# Designing a minibinder for a ribonuclease PIN domain-containing protein

Target, a ribonuclease PIN domain-containing protein: MYVLDSSAFIHDFHTTEQTATIPLVREELEDESAYRYDAMEGSGMHIHIPNDDTTEKVERAARESGDLEVLSNTDVRLVAASFELDATLVTDDYAMQNVAEKLNVAVEVIAREGIDEQRQWLYQCQGCGREFDEEKDRCPICGSELARKNPS

Starting binder: SYLFRDPRFYMAIKSFVRGENREEILRRYGISPEEFRRAAREFLDYRYRRGRLSKLTYNRRIRRLNQ

Modelled complex:
């Protein structure tokens, strides 16, 4: 199951998996992305309202990770809904990743509009900081090790 | 592409939003004042346009950024 952030509708995210979202996401959509939302809702997308206890759990986790000041009410409720539904959160935003990780909520980061999604995983050289789109034994520039980083 | 999607810039912006001193942040992450102002402005504008910041919070953070 996927819980969809507004970016999923903006970037025309497609899946055969079961989908859900929260009411606040609809309020962020206009024009074509709103039409996609309405079509998906009419086709069986679940609209979930997370309970206050889960929302408070997310806020506590955000405070512990130092992310509370960057999260919106919508962000908190997206993570809470994903937790309650045991779902993967689909978004193009970093803001929720640390909090989601603390709560064992998987996050799938959407590639930008017009970007091929063949390789969403990036590798970063631990010596020089250069990024590569494929795994290599060593950085071709400085010879240091590469580490996987979150997609974005 | 937005600068705030770069992890180094995002971490700097998060520290700023939490209230940390700007000059300490810029030194810590090796970011120029001009790059930071641009990245932080882009982040605040992006979040505000999506409805993820209130007008009061947006205006407060913009004012602090412009100091």

Every structure and binding outcome here is predicted by computation, and none is measured.

## Design 1

Problem: What happens when the starting binder takes R5Y in a loop and K14Q in helix 1?

Solution: The modelled interface deteriorates. Binder R5 forms a salt bridge and a backbone hydrogen bond with target D92, while binder K14 pairs with target D67. With both charges gone, the binder cannot be placed reliably, though neither substitution can be blamed alone. The starting binder remains the working design, which changes only when a variant outperforms it.

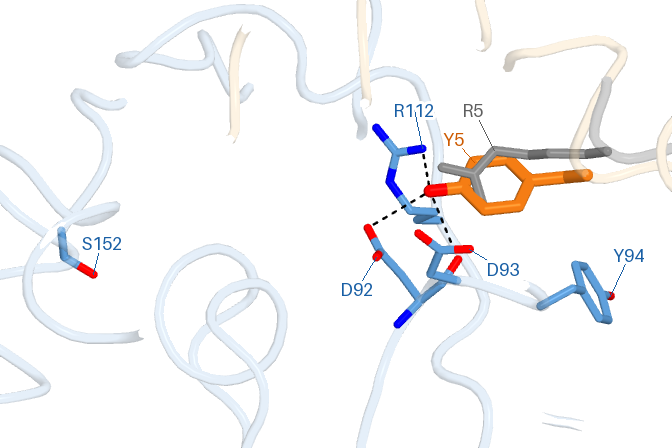
R5Y is shown with the old side chain gray, the new one orange, and target residues including D92, Y94 and R112 blue. Dashes in these pictures mark polar contacts in a single prediction; only those that persist from model to model count as bonds in the text.

## Design 2

Problem: How does helix 3 respond to R47K and R50E?

Solution: The calculation disfavors the pair. Binder R47 forms salt bridges with target D75 and D93, and binder R50 with target D5 and D92. The variant has no dependable binding mode. Lysine may miss arginine's geometry, and glutamate probably repels the acidic surface.

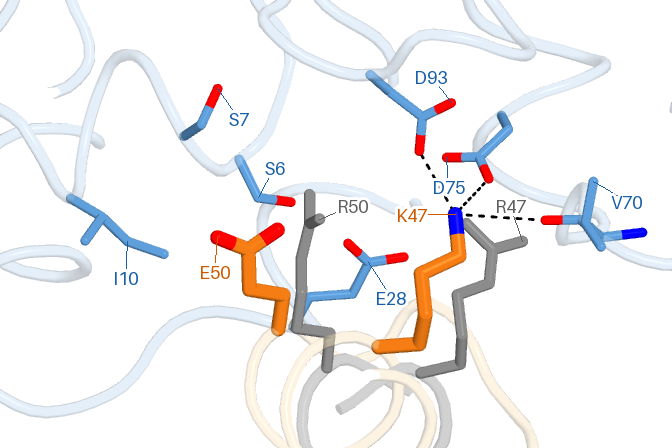
R47K and R50E appear with target S6, E28, D75 and D93.

## Design 3

Problem: What does R47S do by itself?

Solution: This design is expected to be a weaker binder. Besides its salt bridges, binder R47 donates a hydrogen bond to the backbone of target V70. Short, neutral serine presumably replaces none of this, and the binder's placement becomes uncertain.

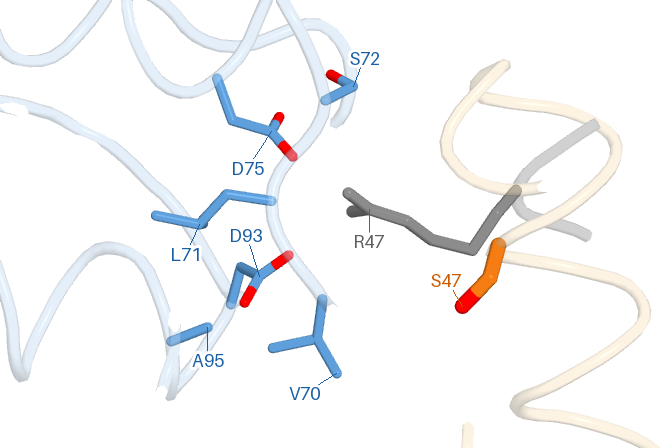
R47S is shown beside target V70, D75 and D93.

## Design 4

Problem: Suppose Y10H in helix 1 accompanies R47Q. What follows?

Solution: The modelled interface worsens, and no clear docking emerges. Binder Y10 only grazes target D67, V70, Y94 and A95 in the working design. The lost charge at position 47 is the likelier cause, since glutamine cannot form salt bridges, but Y10H may contribute.

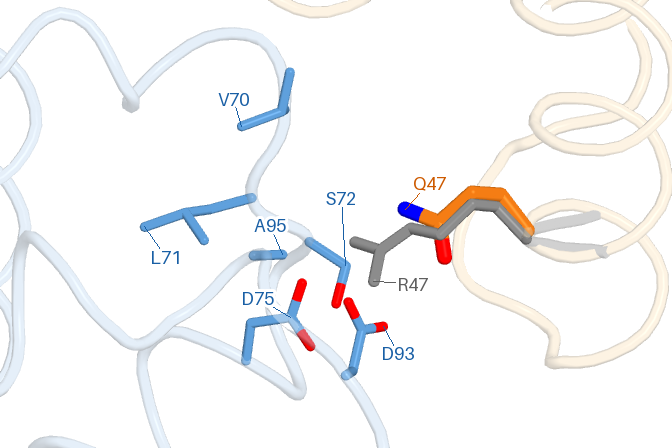
R47Q is laid onto the earlier pose near target V70, D75 and D93.

## Design 5

Problem: How does an aromatic substitution, K14Y, fare?

Solution: It is disfavored by the calculation. Tyrosine cannot reproduce the lysine's salt bridge to target D67, and the predicted complex becomes unreliable. This suggests that a positive charge matters here.

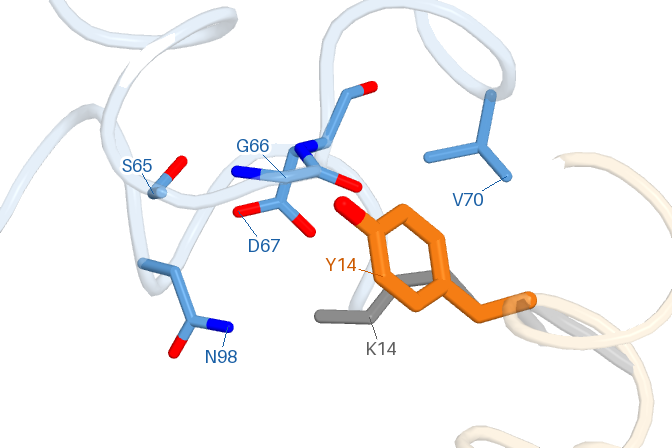
K14Y is overlaid on the earlier pose beside target S65, G66 and D67.

## Design 6

Problem: What comes of R61H in helix 4?

Solution: Weaker binding is predicted. Binder R61 hydrogen-bonds to the backbone of target E69, which the shorter histidine may not reach. The variant's placement is too uncertain to confirm this.

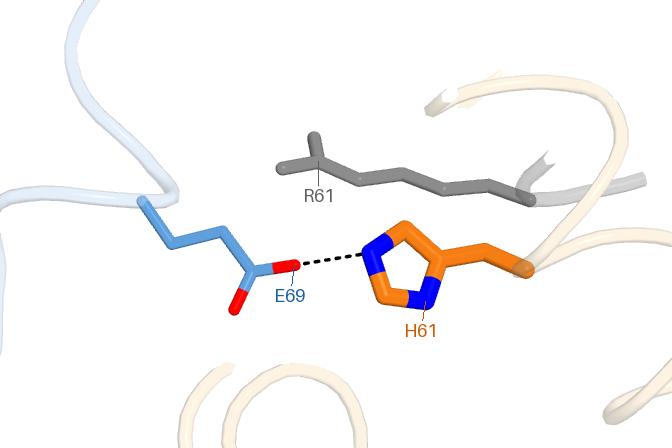
R61H is shown with target E69.

## Design 7

Problem: And if K14E joins R61H?

Solution: The modelled interface deteriorates, leaving no well-defined complex. On top of losing the arginine at position 61, the binder now offers an acid to target D67, probably turning attraction into repulsion.

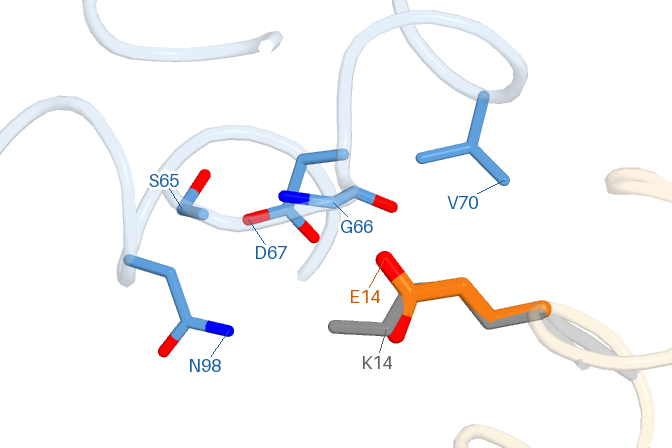
K14E is laid onto the earlier pose near target G66, D67 and V70.

## Design 8

Problem: What do F43Y and Y46H, both in helix 3, do together?

Solution: The modelled interface improves greatly, and this becomes the working design. Binder F43 has no consistent contact, whereas Y43 brushes target V70. Binder H46 gives up the tyrosine's hydrogen bond to target D92. The binder also shifts, so its K14 rests against target G66 and its R18 forms a salt bridge with target E69. That repositioning may explain more than the modest local changes do.

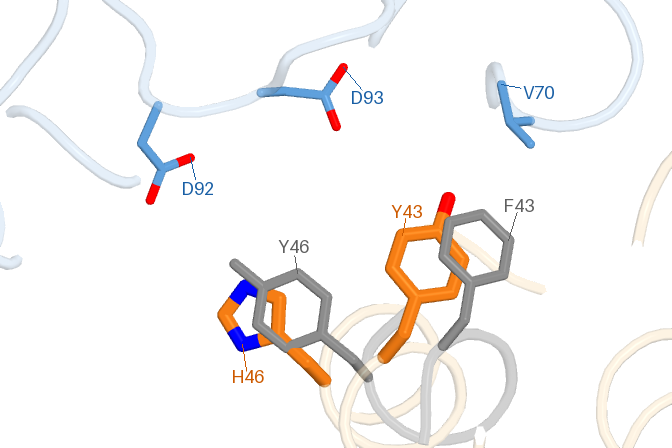
F43Y and Y46H appear with target V70, D92 and D93.

## Design 9

Problem: What happens when H46Y restores the original residue?

Solution: This design is expected to be a stronger binder and becomes the working design. The longer tyrosine regains the hydrogen bond to target D92, and a shift moves binder K14's packing from target G66 to V70. Only F43Y now differs from the start, so it accounts for the gain so far, although its light contact does not explain why.

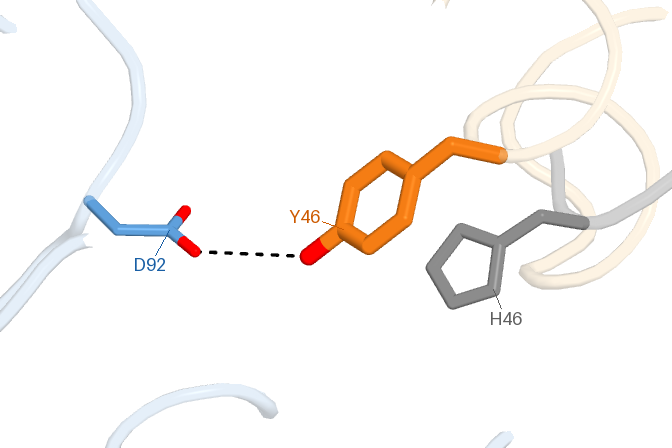
H46Y is shown beside target D92.

## Design 10

Problem: How do R18S in helix 1 and E42K in helix 3 fare?

Solution: They are strongly disfavored by the calculation, which cannot settle on a complex. Binder R18 lies against target G66 and E69, hydrogen-bonding to the former's backbone and pairing with the latter's charge. Serine is probably too short for either role. Binder E42 has no lasting target contact.

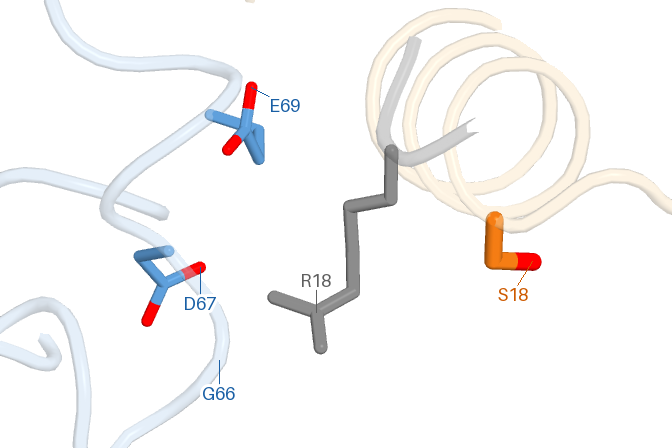
R18S appears with target G66, D67 and E69.

## Design 11

Problem: What about E42K alone?

Solution: The modelled interface deteriorates sharply. Neither side chain holds a target contact, yet the binder moves. Its R5 loses a salt bridge to target D92 and a backbone hydrogen bond to target Y94. Moving R5 away from positive target R112 apparently does not compensate, nor do new contacts from binder Y10 to target D67 and A95. The charge reversal seems to act indirectly.

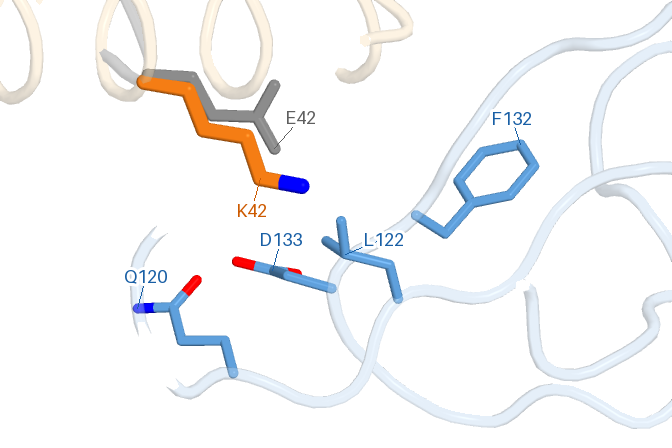
E42K is shown near target F132 and D133, with the old binder laid onto the new pose.

## Design 12

Problem: What is the effect of R18L with R47H?

Solution: Much weaker binding is expected, and the docking is unresolved. Leucine cannot pair with target E69, and histidine, short and mostly neutral, is unlikely to bridge target D75 and D93. Either loss could dominate.

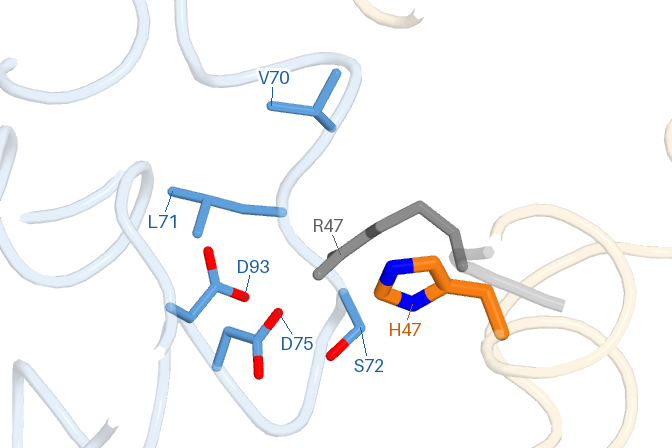
R47H is shown among target V70, D75 and D93.

## Design 13

Problem: Where does R18S lead on its own?

Solution: The calculation disfavors it. Binder S18 only skims target G66 and E69, without the arginine's hydrogen bond or salt bridge. The binder shifts, and its R50 loses a hydrogen bond to target S6. The decline is milder than in design 10, consistent with E42K doing much of the damage there.

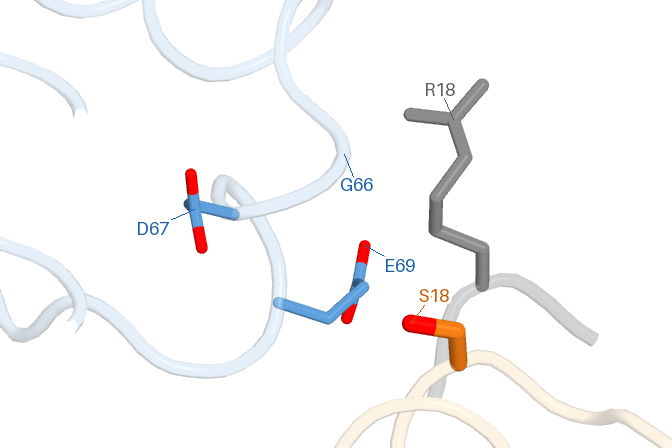
R18S is shown next to target G66, D67 and E69.

## Design 14

Problem: How do the loop substitutions R5V and R52K turn out?

Solution: The modelled interface worsens greatly, with no trustworthy placement. Binder R52 pairs with target D5, E28 and D75, hydrogen-bonds to target S6 and lies against target S72 and T74. Lysine keeps the charge but lacks the broad guanidinium group that can serve several partners. Valine at position 5 cannot pair with target D92, so both substitutions are suspects.

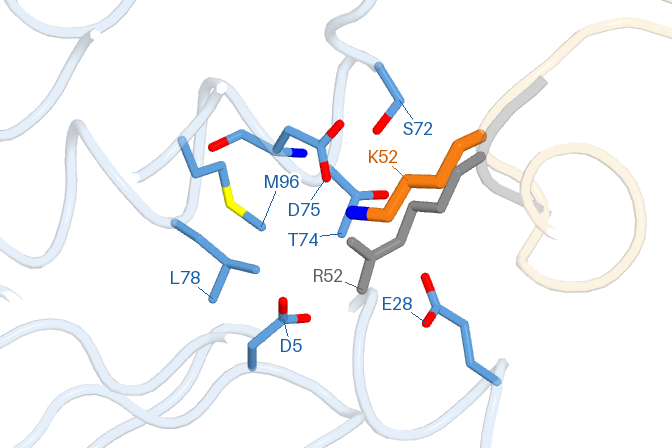
R52K is overlaid on the earlier pose among target D5, E28, S72, T74 and D75.

## Design 15

Problem: What results from F9I in helix 1 with Y43Q and R50M in helix 3?

Solution: This is expected to be a far weaker binder, and its position is poorly defined. Binder F9 has no regular target contact, Y43 lightly meets target V70, and binder R50 hydrogen-bonds to target S6. Losing the helpful tyrosine is a plausible cause, but the effects cannot be separated.

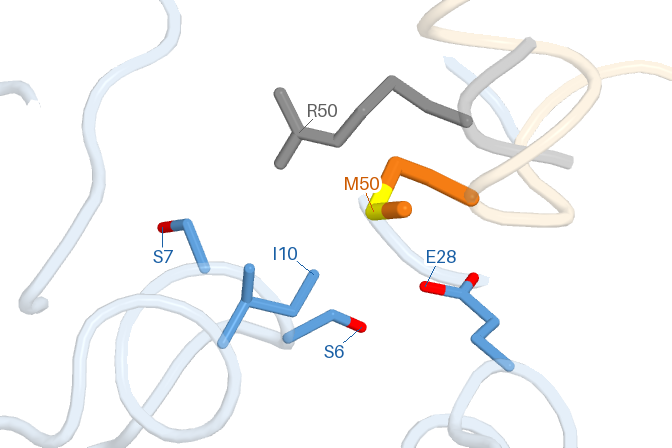
R50M appears with target S6, S7, I10 and E28.

## Design 16

Problem: What if F9L and V17R in helix 1 come with R47N?

Solution: The combination is heavily disfavored by the calculation, which finds no convincing fit. Binder V17 nestles against target E69 and V70, where arginine may be too bulky. Asparagine at position 47 also removes the charge facing target D75 and D93, so V17R cannot be judged alone.

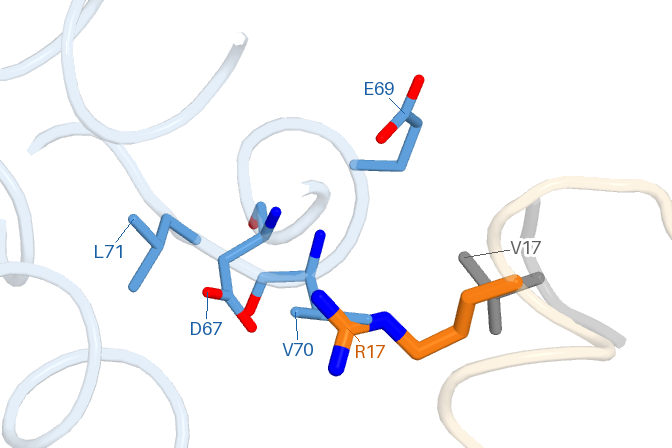
V17R is laid onto the earlier pose beside target E69 and V70.

## Design 17

Problem: How does the single substitution R50I fare?

Solution: The modelled interface deteriorates. Isoleucine cannot make the arginine's hydrogen bond to target S6 and, as the binder shifts, only grazes target E28. A branched hydrocarbon seems a poor match for these polar neighbors.

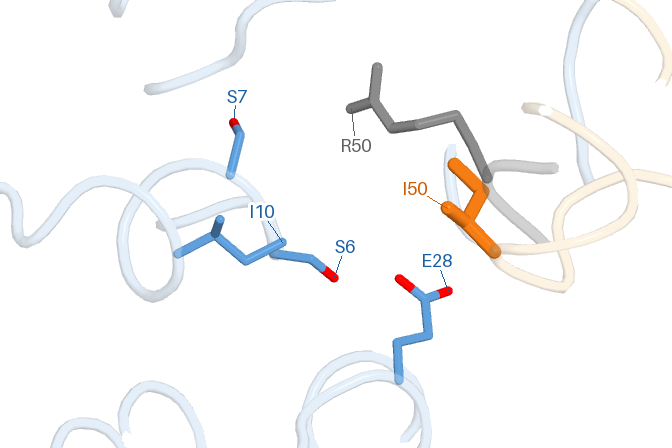
R50I is shown with target S6, S7, I10 and E28.

## Design 18

Problem: What happens with Y2L in a loop, K14R in helix 1 and R49M in helix 3?

Solution: The design is favored by the calculation, and all three substitutions are kept. Binder R14 retains the salt bridge to target D67 and adds hydrogen bonds to the backbones of target S65 and G66. Binder M49 settles against hydrophobic target F132 and P140, where the arginine has no stable contact. Position 2 stays unengaged.

As the binder shifts, its Y10 hydrogen-bonds to target D67 and meets target A95, while its R50 releases target S6 and its R41 approaches the like charge of target R130. K14R and R49M both plausibly help, but neither is tested alone.

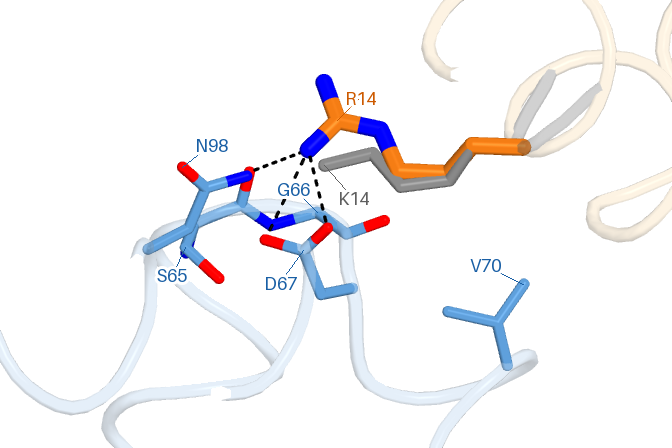
K14R is shown near target S65, G66 and D67, with the old binder laid onto the new pose.

## What the target asks of a binder

Design 18 is the best overall. It carries Y2L, K14R, F43Y and R49M and is expected to bind far more strongly than the start.

Final binder: SLLFRDPRFYMAIRSFVRGENREEILRRYGISPEEFRRAAREYLDYRYMRGRLSKLTYNRRIRRLNQ

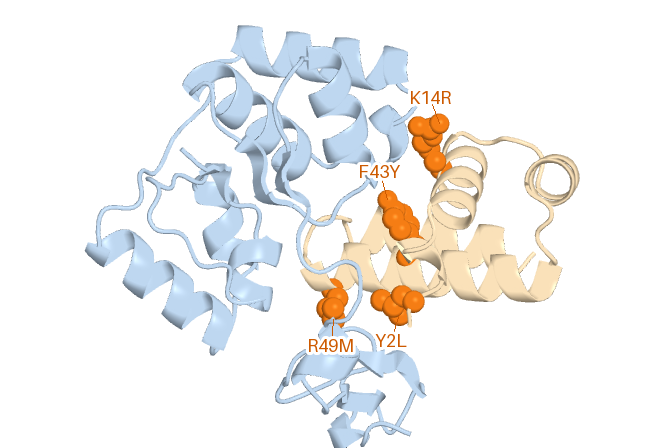
The final complex has the target pale blue, the binder pale orange, and the side chains changed from the start as orange spheres.

The predictions favor arginines facing the target's acidic surface, probably because they combine charge, reach and hydrogen bonding. Binder R47 serves target D75 and D93, and binder R52 serves target D5, E28 and D75. Binder R5, R14 and R18 pair with target D92, D67 and E69 respectively, while binder R61 reaches the target backbone at E69. Binder R50 ends up against target I10 and paired with target D133. Single substitutions support long, positive side chains at positions 14, 18, 47, 50 and 61, whereas positions 5 and 52 are tested only in combinations.

Around these charges, the calculation favors tyrosine at binder position 43 and at position 46, where it reaches target D92. The best model also packs binder V17 against target E69 and V70, and binder M49 against target F132 and P140.

The predictions argue against shortening or neutralizing the positive side chains that meet the target. They also disfavor reversing the charge of binder E42, a reminder that a residue without a direct contact can still influence how the whole binder sits.